# Antibody Fv changes at an acidic site on YlaD

A lone tryptophan sits in one of the helices at this site, in a neighbourhood crowded with glutamates and aspartates. The target is the putative anti-sigma-YlaC factor YlaD from Streptomyces, possibly just one domain of it, and the binder is an antibody Fv. Every complex here is a computed model, and every outcome is a prediction drawn from those models rather than a measurement.

Target sequence: MGDMLSIARAEIRRRDWAAIRCGCGLPASHLLDGLMEDVLTCAPAALAAMDKHAFEGPFLRDPAPAVAAVALGMLADGLTPRQASDVLWLMLQLAAGEGGDEDPDSSSLYARTFRVLRGGLTLVYREFLNNPWGSQEARELLEILEVDQSKHAFYEKFLRSTF

Starting Fv: VH: EVQLVESGGGLVQPGGSLRLSCAASGYLNGNTVINWVRQAPGKGLEWVGWIKLGSGETTYAADFKRRFTFSLDTSKSTAYLQMNSLRAEDTAVYYCAKSRGFESLPFYLLKVWGQGTLVTVSS VL: DIQMTQSPSSLSASVGDRVTITCSASQDISKYLNWYQQKPGKAPKVLIYFASNLKSGVPSRFSGSGSGTDFTLTISSLQPEDFATYYCQQGLELPLTFGQGTKVEIK

Structure prediction before any mutation:
Amino acid sequence: MGDMLSIARAEIRRRDWAAIRCGCGLPASHLLDGLMEDVLTCAPAALAAMDKHAFEGPFLRDPAPAVAAVALGMLADGLTPRQASDVLWLMLQLAAGEGGDEDPDSSSLYARTFRVLRGGLTLVYREFLNNPWGSQEARELLEILEVDQSKHAFYEKFLRSTF
Amino acid sequence: EVQLVESGGGLVQPGGSLRLSCAASGYLNGNTVINWVRQAPGKGLEWVGWIKLGSGETTYAADFKRRFTFSLDTSKSTAYLQMNSLRAEDTAVYYCAKSRGFESLPFYLLKVWGQGTLVTVSS
Amino acid sequence: DIQMTQSPSSLSASVGDRVTITCSASQDISKYLNWYQQKPGKAPKVLIYFASNLKSGVPSRFSGSGSGTDFTLTISSLQPEDFATYYCQQGLELPLTFGQGTKVEIK
């Protein structure tokens, strides 16, 4: 267990979670309690607990960019399709914020979270093509994150022709 | 910044047809939804339906489903509202408005509105 | 369909008054409630989304509150430019539905 999810652990360790204020008012470090274990066992508790802490409906909270980086790290570490579907769901919650779609280059919470998630487009395409459990979340993530419309259209067509 | 511009309003006789356009510009993605909302003179706002820019998927309010049709020209980022069998009660300012359309986590905010185009149905 | 009931339908108030507009949903909509302002001859614009979040550029005298079925828009100190009609809108499910509107007139 200690040598699993090495990218996610690096993303956790390179940040001062005590300096990040959670939506609940506590330091954000509590968001990490059981997170990786729950993802690996497909347990819902740690991901469900993100609501009102890293996001609430369309409204992001301060931990959002950091949680996005950890989620992307877990996806990059390699997950089963079912485990990955839970991480894709979390990524979609973080990508879907209404407050930051006016300027993706800004320093806003929403723009920073968007830029983090865009760094993982190749991983989202991998899940889109190969993961029947998370394909809806991956599709909606691509609708938000992919700016190259011809590339997106090609992958949509490629999927239909392969399966 | 996203901007929406409606056009195509005018005077039409009862039973007639009219096509409205909503030209969208600025940053758009496949999750962008163009909603149609109308407002009869001196009355409130009424949602007509929507079309999703990326997929062309449509949803109509029940009262309009038979007479109104949405379509899309993706090369021009333009949504269309085809109105048929028009009646006097269809007289209204017609707005288009942008929202996001997530199937996995719905939240529907009409964030950006066009200026509106007036449709008058009278003999 | 979710019915939205807005009250009052109109009101007159003086500059500096506190104005309160209420909106009730026919079923639980959590915080999926938006408020719009419409000035005569203009399109509506967003004031408040997700029950209580001010749109960027909206003056702080506007506030929203509520959850579930009952929601309130408050103007803490009415200004002459606040003459407008205000609409609530549920953003939870289709068809999207609006309150009937509240016309605010300055005395």

Heavy-chain residues carry the prefix H:, light-chain residues carry L:, and target residues have no prefix. Numbering runs sequentially along each chain, without an antibody numbering scheme.

At the start, CDR-H3 lies against the helical residues Leu92, Ala96, Glu140 and Ile144. CDR-H1 and CDR-H2 reach Glu143, while CDR-L2 meets the loop containing Pro58. Each mutant is built on and compared with the reference, meaning the best design so far.

## L:Phe50 to Met

This mutant comes out behind in the prediction. In CDR-L2, L:Phe50 rests against Gly57 and Pro58, whereas methionine keeps only Pro58. H:Arg100 also loses its packing and salt bridge with Glu98. A flat ring probably covers this glycine-proline stretch better than a flexible chain does, and the reference keeps it.

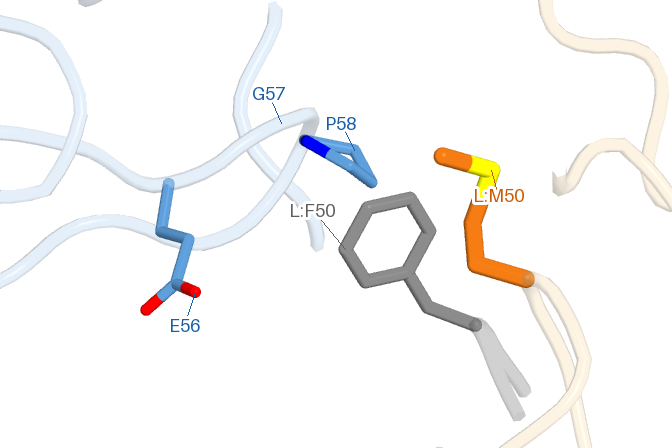
L:Phe50 to Met beside Glu56, Gly57 and Pro58, with the old side chain gray, the new one orange and target residues blue. In every panel, a dashed line is a polar contact in that particular model; some don't hold up in repeat predictions, and the text doesn't count them.

## H:Asn29 to His and L:Phe50 to Ile

The pair gives a predicted loss. H:Asn29, in CDR-H1, only grazes Glu143 and Ile144, and histidine adds just a faint touch on Tyr110. L:Ile50 holds Pro58 and picks up Phe59 but lets go of Gly57. Losing the ring may again be the cost, though the two changes cannot be separated.

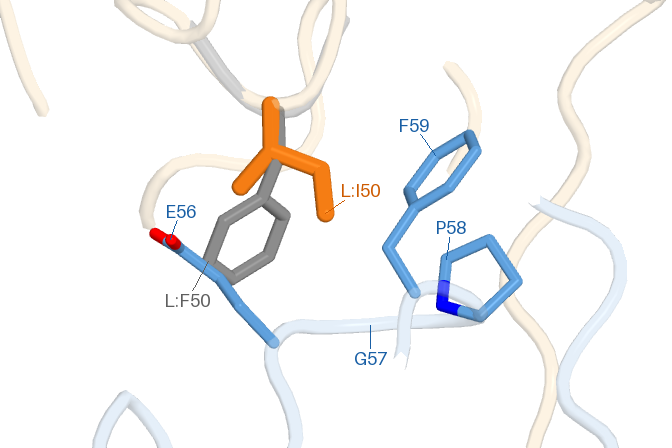
L:Phe50 to Ile near Gly57, Pro58 and Phe59, with the old binder laid onto the new pose.

## H:Tyr27 to Leu

The prediction is essentially level. This CDR-H1 tyrosine brushes Phe114, Ile144 and Val147, while leucine settles against Pro104 in an acidic loop. Exchanging light contacts for a small hydrophobic one seems to be an even trade, so tyrosine stays.

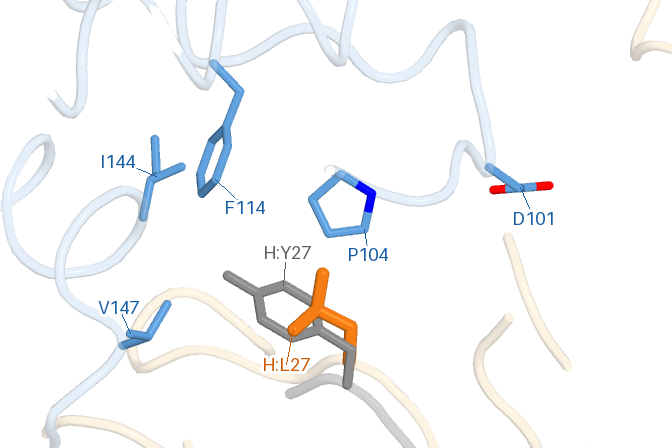
H:Tyr27 to Leu among Pro104, Phe114, Ile144 and Val147.

## H:Tyr27 to Phe and H:Arg100 to Ser

Together these fall behind in the prediction, and the model cannot place the mutant with confidence. In the reference, H:Arg100 of CDR-H3 hydrogen-bonds to the backbone of Ala96 and Gly97 and forms a salt bridge with Glu98. Serine has neither that reach nor that charge. Since position 27 tolerates leucine, the missing arginine is the likelier cause, but it is not tested alone.

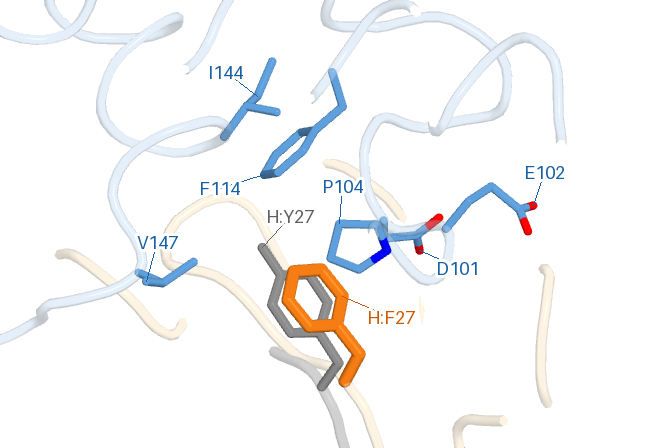
H:Tyr27 to Phe with Asp101, Glu102, Pro104, Phe114 and Ile144 nearby.

## H:Leu28 to Ile and H:Phe107 to Arg

This mutant comes out ahead in the prediction. Position 28 in CDR-H1 has no consistent target contact with either side chain. In CDR-H3, H:Phe107 lies against Pro58 and Glu98. Arginine keeps Pro58, adds Ala96, and hydrogen-bonds to Gln93 and the Gly57 backbone. Its long stem can pack while its tip donates hydrogen bonds, which plausibly suits this partly polar gap between loop and helix.

Nearby, H:Arg100 gives up Glu98 and gains the Ala95 backbone, and H:Asn31 trades its hydrogen bond with Glu143 for packing against Ile144. The contacts point toward H:Arg107, although neither change is isolated. Both enter the reference.

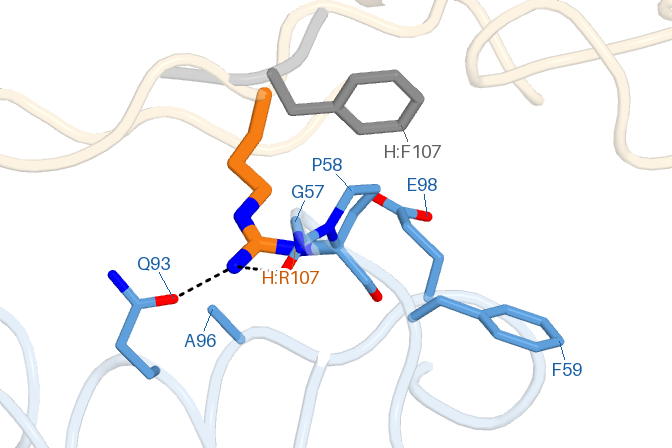
H:Phe107 to Arg among Gly57, Pro58, Gln93, Ala96 and Glu98.

## H:Tyr27 to Met and H:Ser104 to Tyr

A large predicted loss follows, with no trustworthy pose. In the current reference, H:Tyr27 leans on Pro104, and H:Ser104 in CDR-H3 hydrogen-bonds to Glu140 through both backbone and side chain. A rigid ring may fit poorly where the serine sits, but the methionine could also contribute.

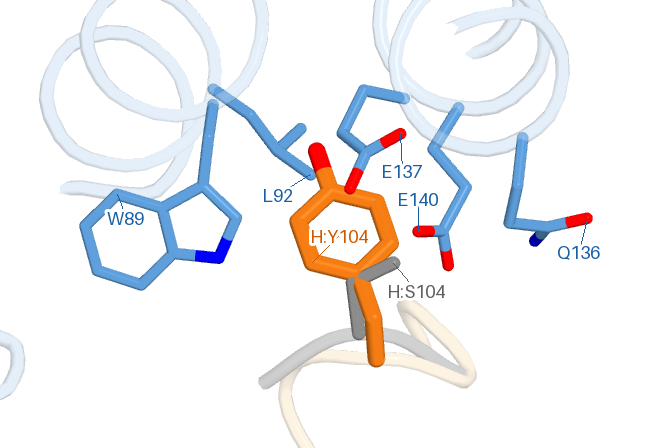
H:Ser104 to Tyr near Trp89, Leu92, Glu137 and Glu140, with the mutant laid onto the earlier design's pose.

## H:Arg107 to Gly

Glycine comes out behind in the prediction. The contacts with Gly57, Pro58, Gln93 and Ala96 disappear, as does a salt bridge from H:Lys111 to Asp101. This single change supports a real role for the arginine side chain, though glycine may also loosen CDR-H3.

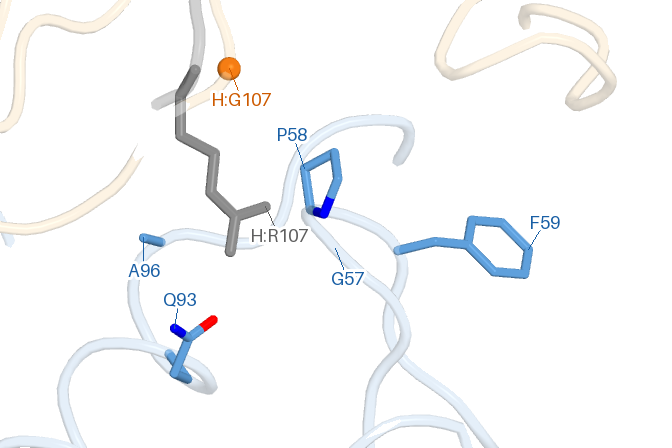
H:Arg107 to Gly beside Gly57, Pro58, Gln93 and Ala96.

## H:Glu103 to Ser

The prediction shows no appreciable difference. This CDR-H3 glutamate packs against and hydrogen-bonds to Gln136, while its backbone bonds to Glu140. Serine keeps hydrogen bonds to both and adds a side-chain bond to Glu140, and H:Arg100 gains contact with Gly100. Removing a negative charge near an acidic helix looks helpful, but the lost packing may offset it. The reference is unchanged.

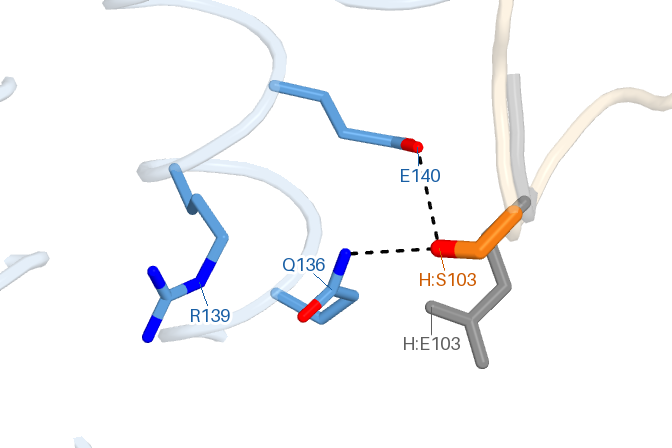
H:Glu103 to Ser next to Gln136, Arg139 and Glu140.

## L:Tyr49 to Leu and L:Phe50 to Lys

The result is a predicted loss. L:Tyr49, a framework residue just before CDR-L2, lies against Glu98, and leucine shifts to Pro58. L:Lys50 keeps Gly57 and Pro58 but drops the phenylalanine's contact with Glu56, forming no salt bridge there.

H:Lys98 and L:Asn53 gain some packing, but H:Arg107 loses Gly57 and Pro58, and H:Lys111 loses its salt bridge with Glu102. Removing both rings may unsettle the neighbouring heavy-chain loop.

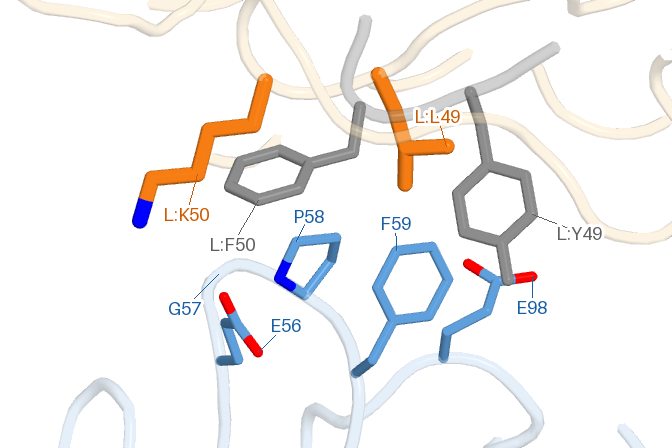
L:Tyr49 to Leu and L:Phe50 to Lys beside Glu56, Gly57, Pro58, Phe59 and Glu98.

## H:Tyr27 to Lys and L:Asn53 to Ser

This combination trails the reference in the prediction. H:Lys27 replaces packing against Pro104 with a hydrogen bond to the Glu102 backbone, but finds no salt bridge. In CDR-L2, L:Asn53 just brushes Phe59, and serine makes no lasting contact. Either small sacrifice could matter, and the contacts do not say which.

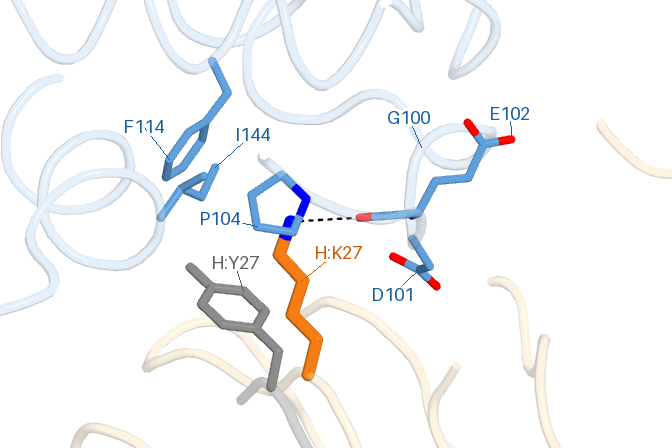
H:Tyr27 to Lys near Asp101, Glu102 and Pro104.

## H:Lys52 to Tyr

The mutant comes out far behind in the prediction. H:Lys52 in CDR-H2 forms a salt bridge with Glu143, despite lying near the like-charged Arg139. Tyrosine only skims Glu143. The ion pair appears to be worth much more than any relief from that repulsion.

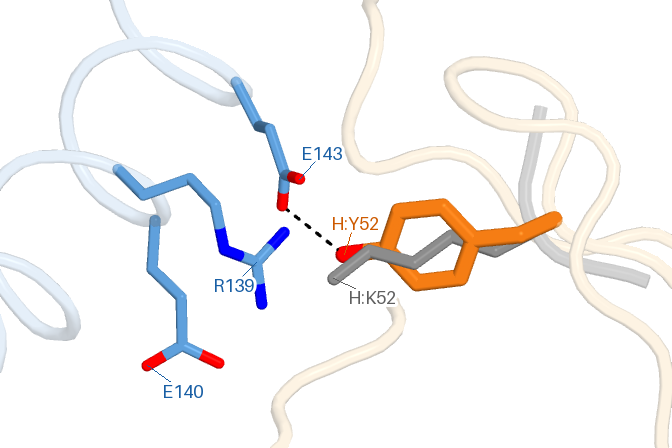
H:Lys52 to Tyr facing Arg139, Glu140 and Glu143.

## H:Arg107 to Leu and L:Phe50 to Met

Here the predicted loss is large, and the pose is too uncertain to read new contacts from. Both original residues press on the Gly57 and Pro58 stretch. Leucine cannot supply the arginine's hydrogen bonds, and methionine has already fared poorly alone. Weakening two grips on one loop probably compounds the damage.

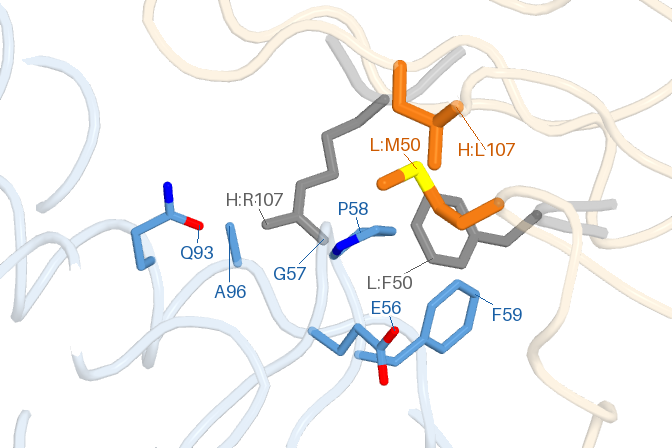
H:Arg107 to Leu and L:Phe50 to Met around Gly57, Pro58, Gln93 and Ala96.

## H:Asn29 to Pro and H:Arg107 to Asn

These changes land behind in the prediction. H:Asn107 hydrogen-bonds to Glu98 but keeps none of the arginine's partners, suggesting that polarity without length is not enough.

H:Pro29 loses the asparagine's faint contacts, and in the same loop H:Tyr27 leaves Pro104 and H:Asn31 leaves Ile144. The salt bridge from H:Lys98 to Asp101 also goes. Proline may distort CDR-H1, so both changes are suspect.

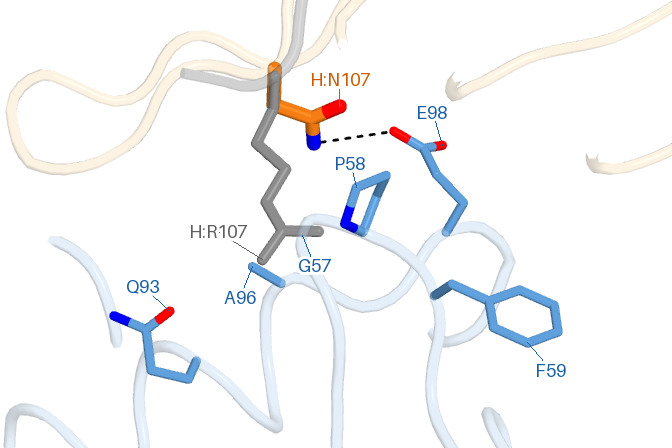
H:Arg107 to Asn among Gly57, Pro58, Gln93, Ala96 and Glu98.

## L:Tyr49 to His

This change brings a predicted gain. Where tyrosine only rests against Glu98, histidine hydrogen-bonds to it and packs against Pro58 and Phe59. L:Phe50 also gains Phe59, and H:Arg100 reaches Gly100. A smaller polar ring seems to let the light chain sit more snugly on the loop. This mutant becomes the reference.

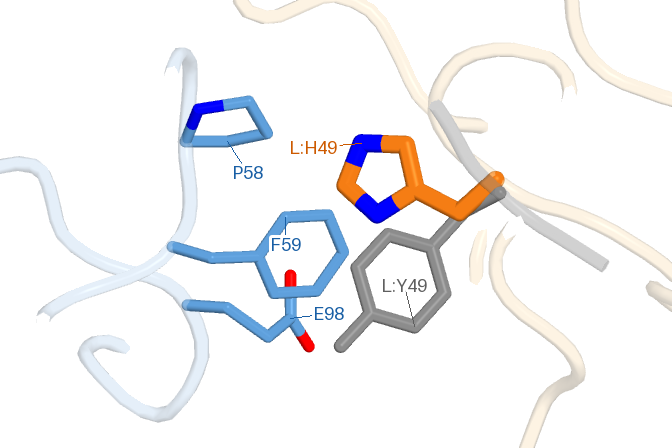
L:Tyr49 to His beside Pro58, Phe59 and Glu98.

## H:Glu103 to Ser and H:Ser104 to Arg

The pair comes out ahead in the prediction. H:Ser103 gives up Gln136 and bonds to Glu140 through backbone and side chain, much as H:Ser104 does in the reference. H:Arg104 lies against Trp89 and forms a salt bridge with Glu137. H:Leu105 also reaches Trp89, while H:Arg107 swaps its bond to Gln93 for one to the Ala96 backbone.

Unlike tyrosine, arginine offers flexibility and positive charge, a good match for a tryptophan beside a glutamate. H:Ser103 alone is neutral on an earlier reference, so the arginine probably drives the gain, perhaps relying on the serine to hold Glu140. Both are carried forward.

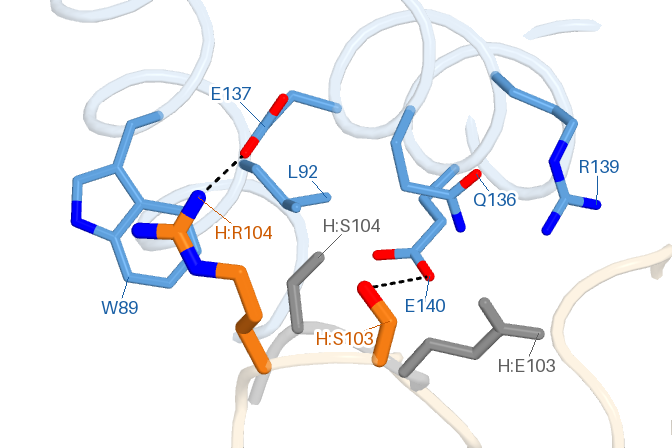
H:Ser104 to Arg and H:Glu103 to Ser near Trp89, Gln136, Glu137 and Glu140.

## H:Phe102 to Thr

The prediction puts this mutant far behind. H:Phe102 in CDR-H3 spans Leu92, Ala96, Glu140 and Ile144, whereas threonine reaches only Leu92. H:Arg104 shifts onto Leu92, both it and H:Leu105 lose Trp89, and H:Tyr27 leaves Pro104. The ring appears to be a hydrophobic anchor between the helices that also positions its neighbours, and it stays.

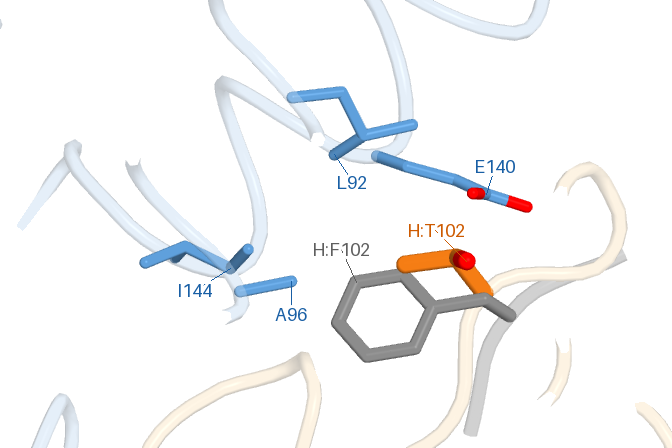
H:Phe102 to Thr among Leu92, Ala96, Glu140 and Ile144.

## The resulting design

The best design overall carries H:Leu28 to Ile, H:Glu103 to Ser, H:Ser104 to Arg, H:Phe107 to Arg and L:Tyr49 to His. It comes out far ahead of the starting Fv in the prediction, with a confidently modelled interface.

Final Fv: VH: EVQLVESGGGLVQPGGSLRLSCAASGYINGNTVINWVRQAPGKGLEWVGWIKLGSGETTYAADFKRRFTFSLDTSKSTAYLQMNSLRAEDTAVYYCAKSRGFSRLPRYLLKVWGQGTLVTVSS VL: DIQMTQSPSSLSASVGDRVTITCSASQDISKYLNWYQQKPGKAPKVLIHFASNLKSGVPSRFSGSGSGTDFTLTISSLQPEDFATYYCQQGLELPLTFGQGTKVEIK

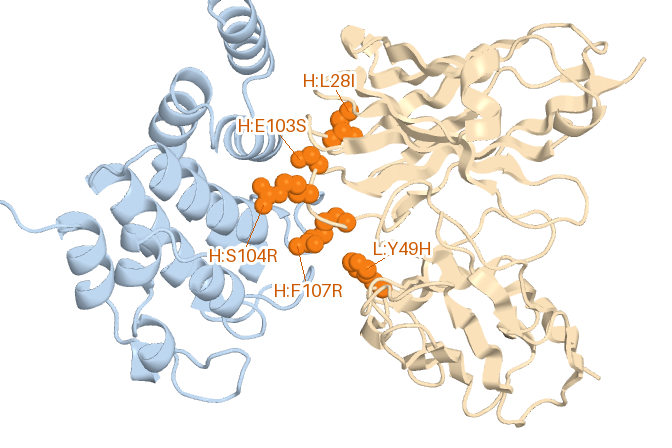
The whole final complex, with the target pale blue, the binder pale orange and the side chains that differ from the start shown as orange spheres.

## What this target wants from a binder

The predictions favor a hydrophobic centre ringed by well-placed positive charges. H:Phe102 supplies a large ring against Leu92, Ala96 and Ile144, with H:Leu105 alongside. H:Lys52 pairs with Glu140 and Glu143, H:Arg104 serves both Trp89 and Glu137, and a small hydroxyl at H:Ser103 holds Glu140. H:Lys98 and H:Lys111 meet the acidic loop around Asp101, although neither is tested.

Backbone groups at Gly57 and from Ala95 to Gly97 appear to favor long hydrogen-bond donors, supplied by H:Arg107 and H:Arg100. The Pro58 and Phe59 loop is best served by rings, with histidine at L:49 and phenylalanine at L:50.

The predictions argue against shrinking H:Phe102, shortening either of those two arginines, removing the charge of H:Lys52 or replacing the L:Phe50 ring. Positive charge seems to need a suitable partner, since the mutants with lysine at H:27 or L:50 make no salt bridge there and both fall behind.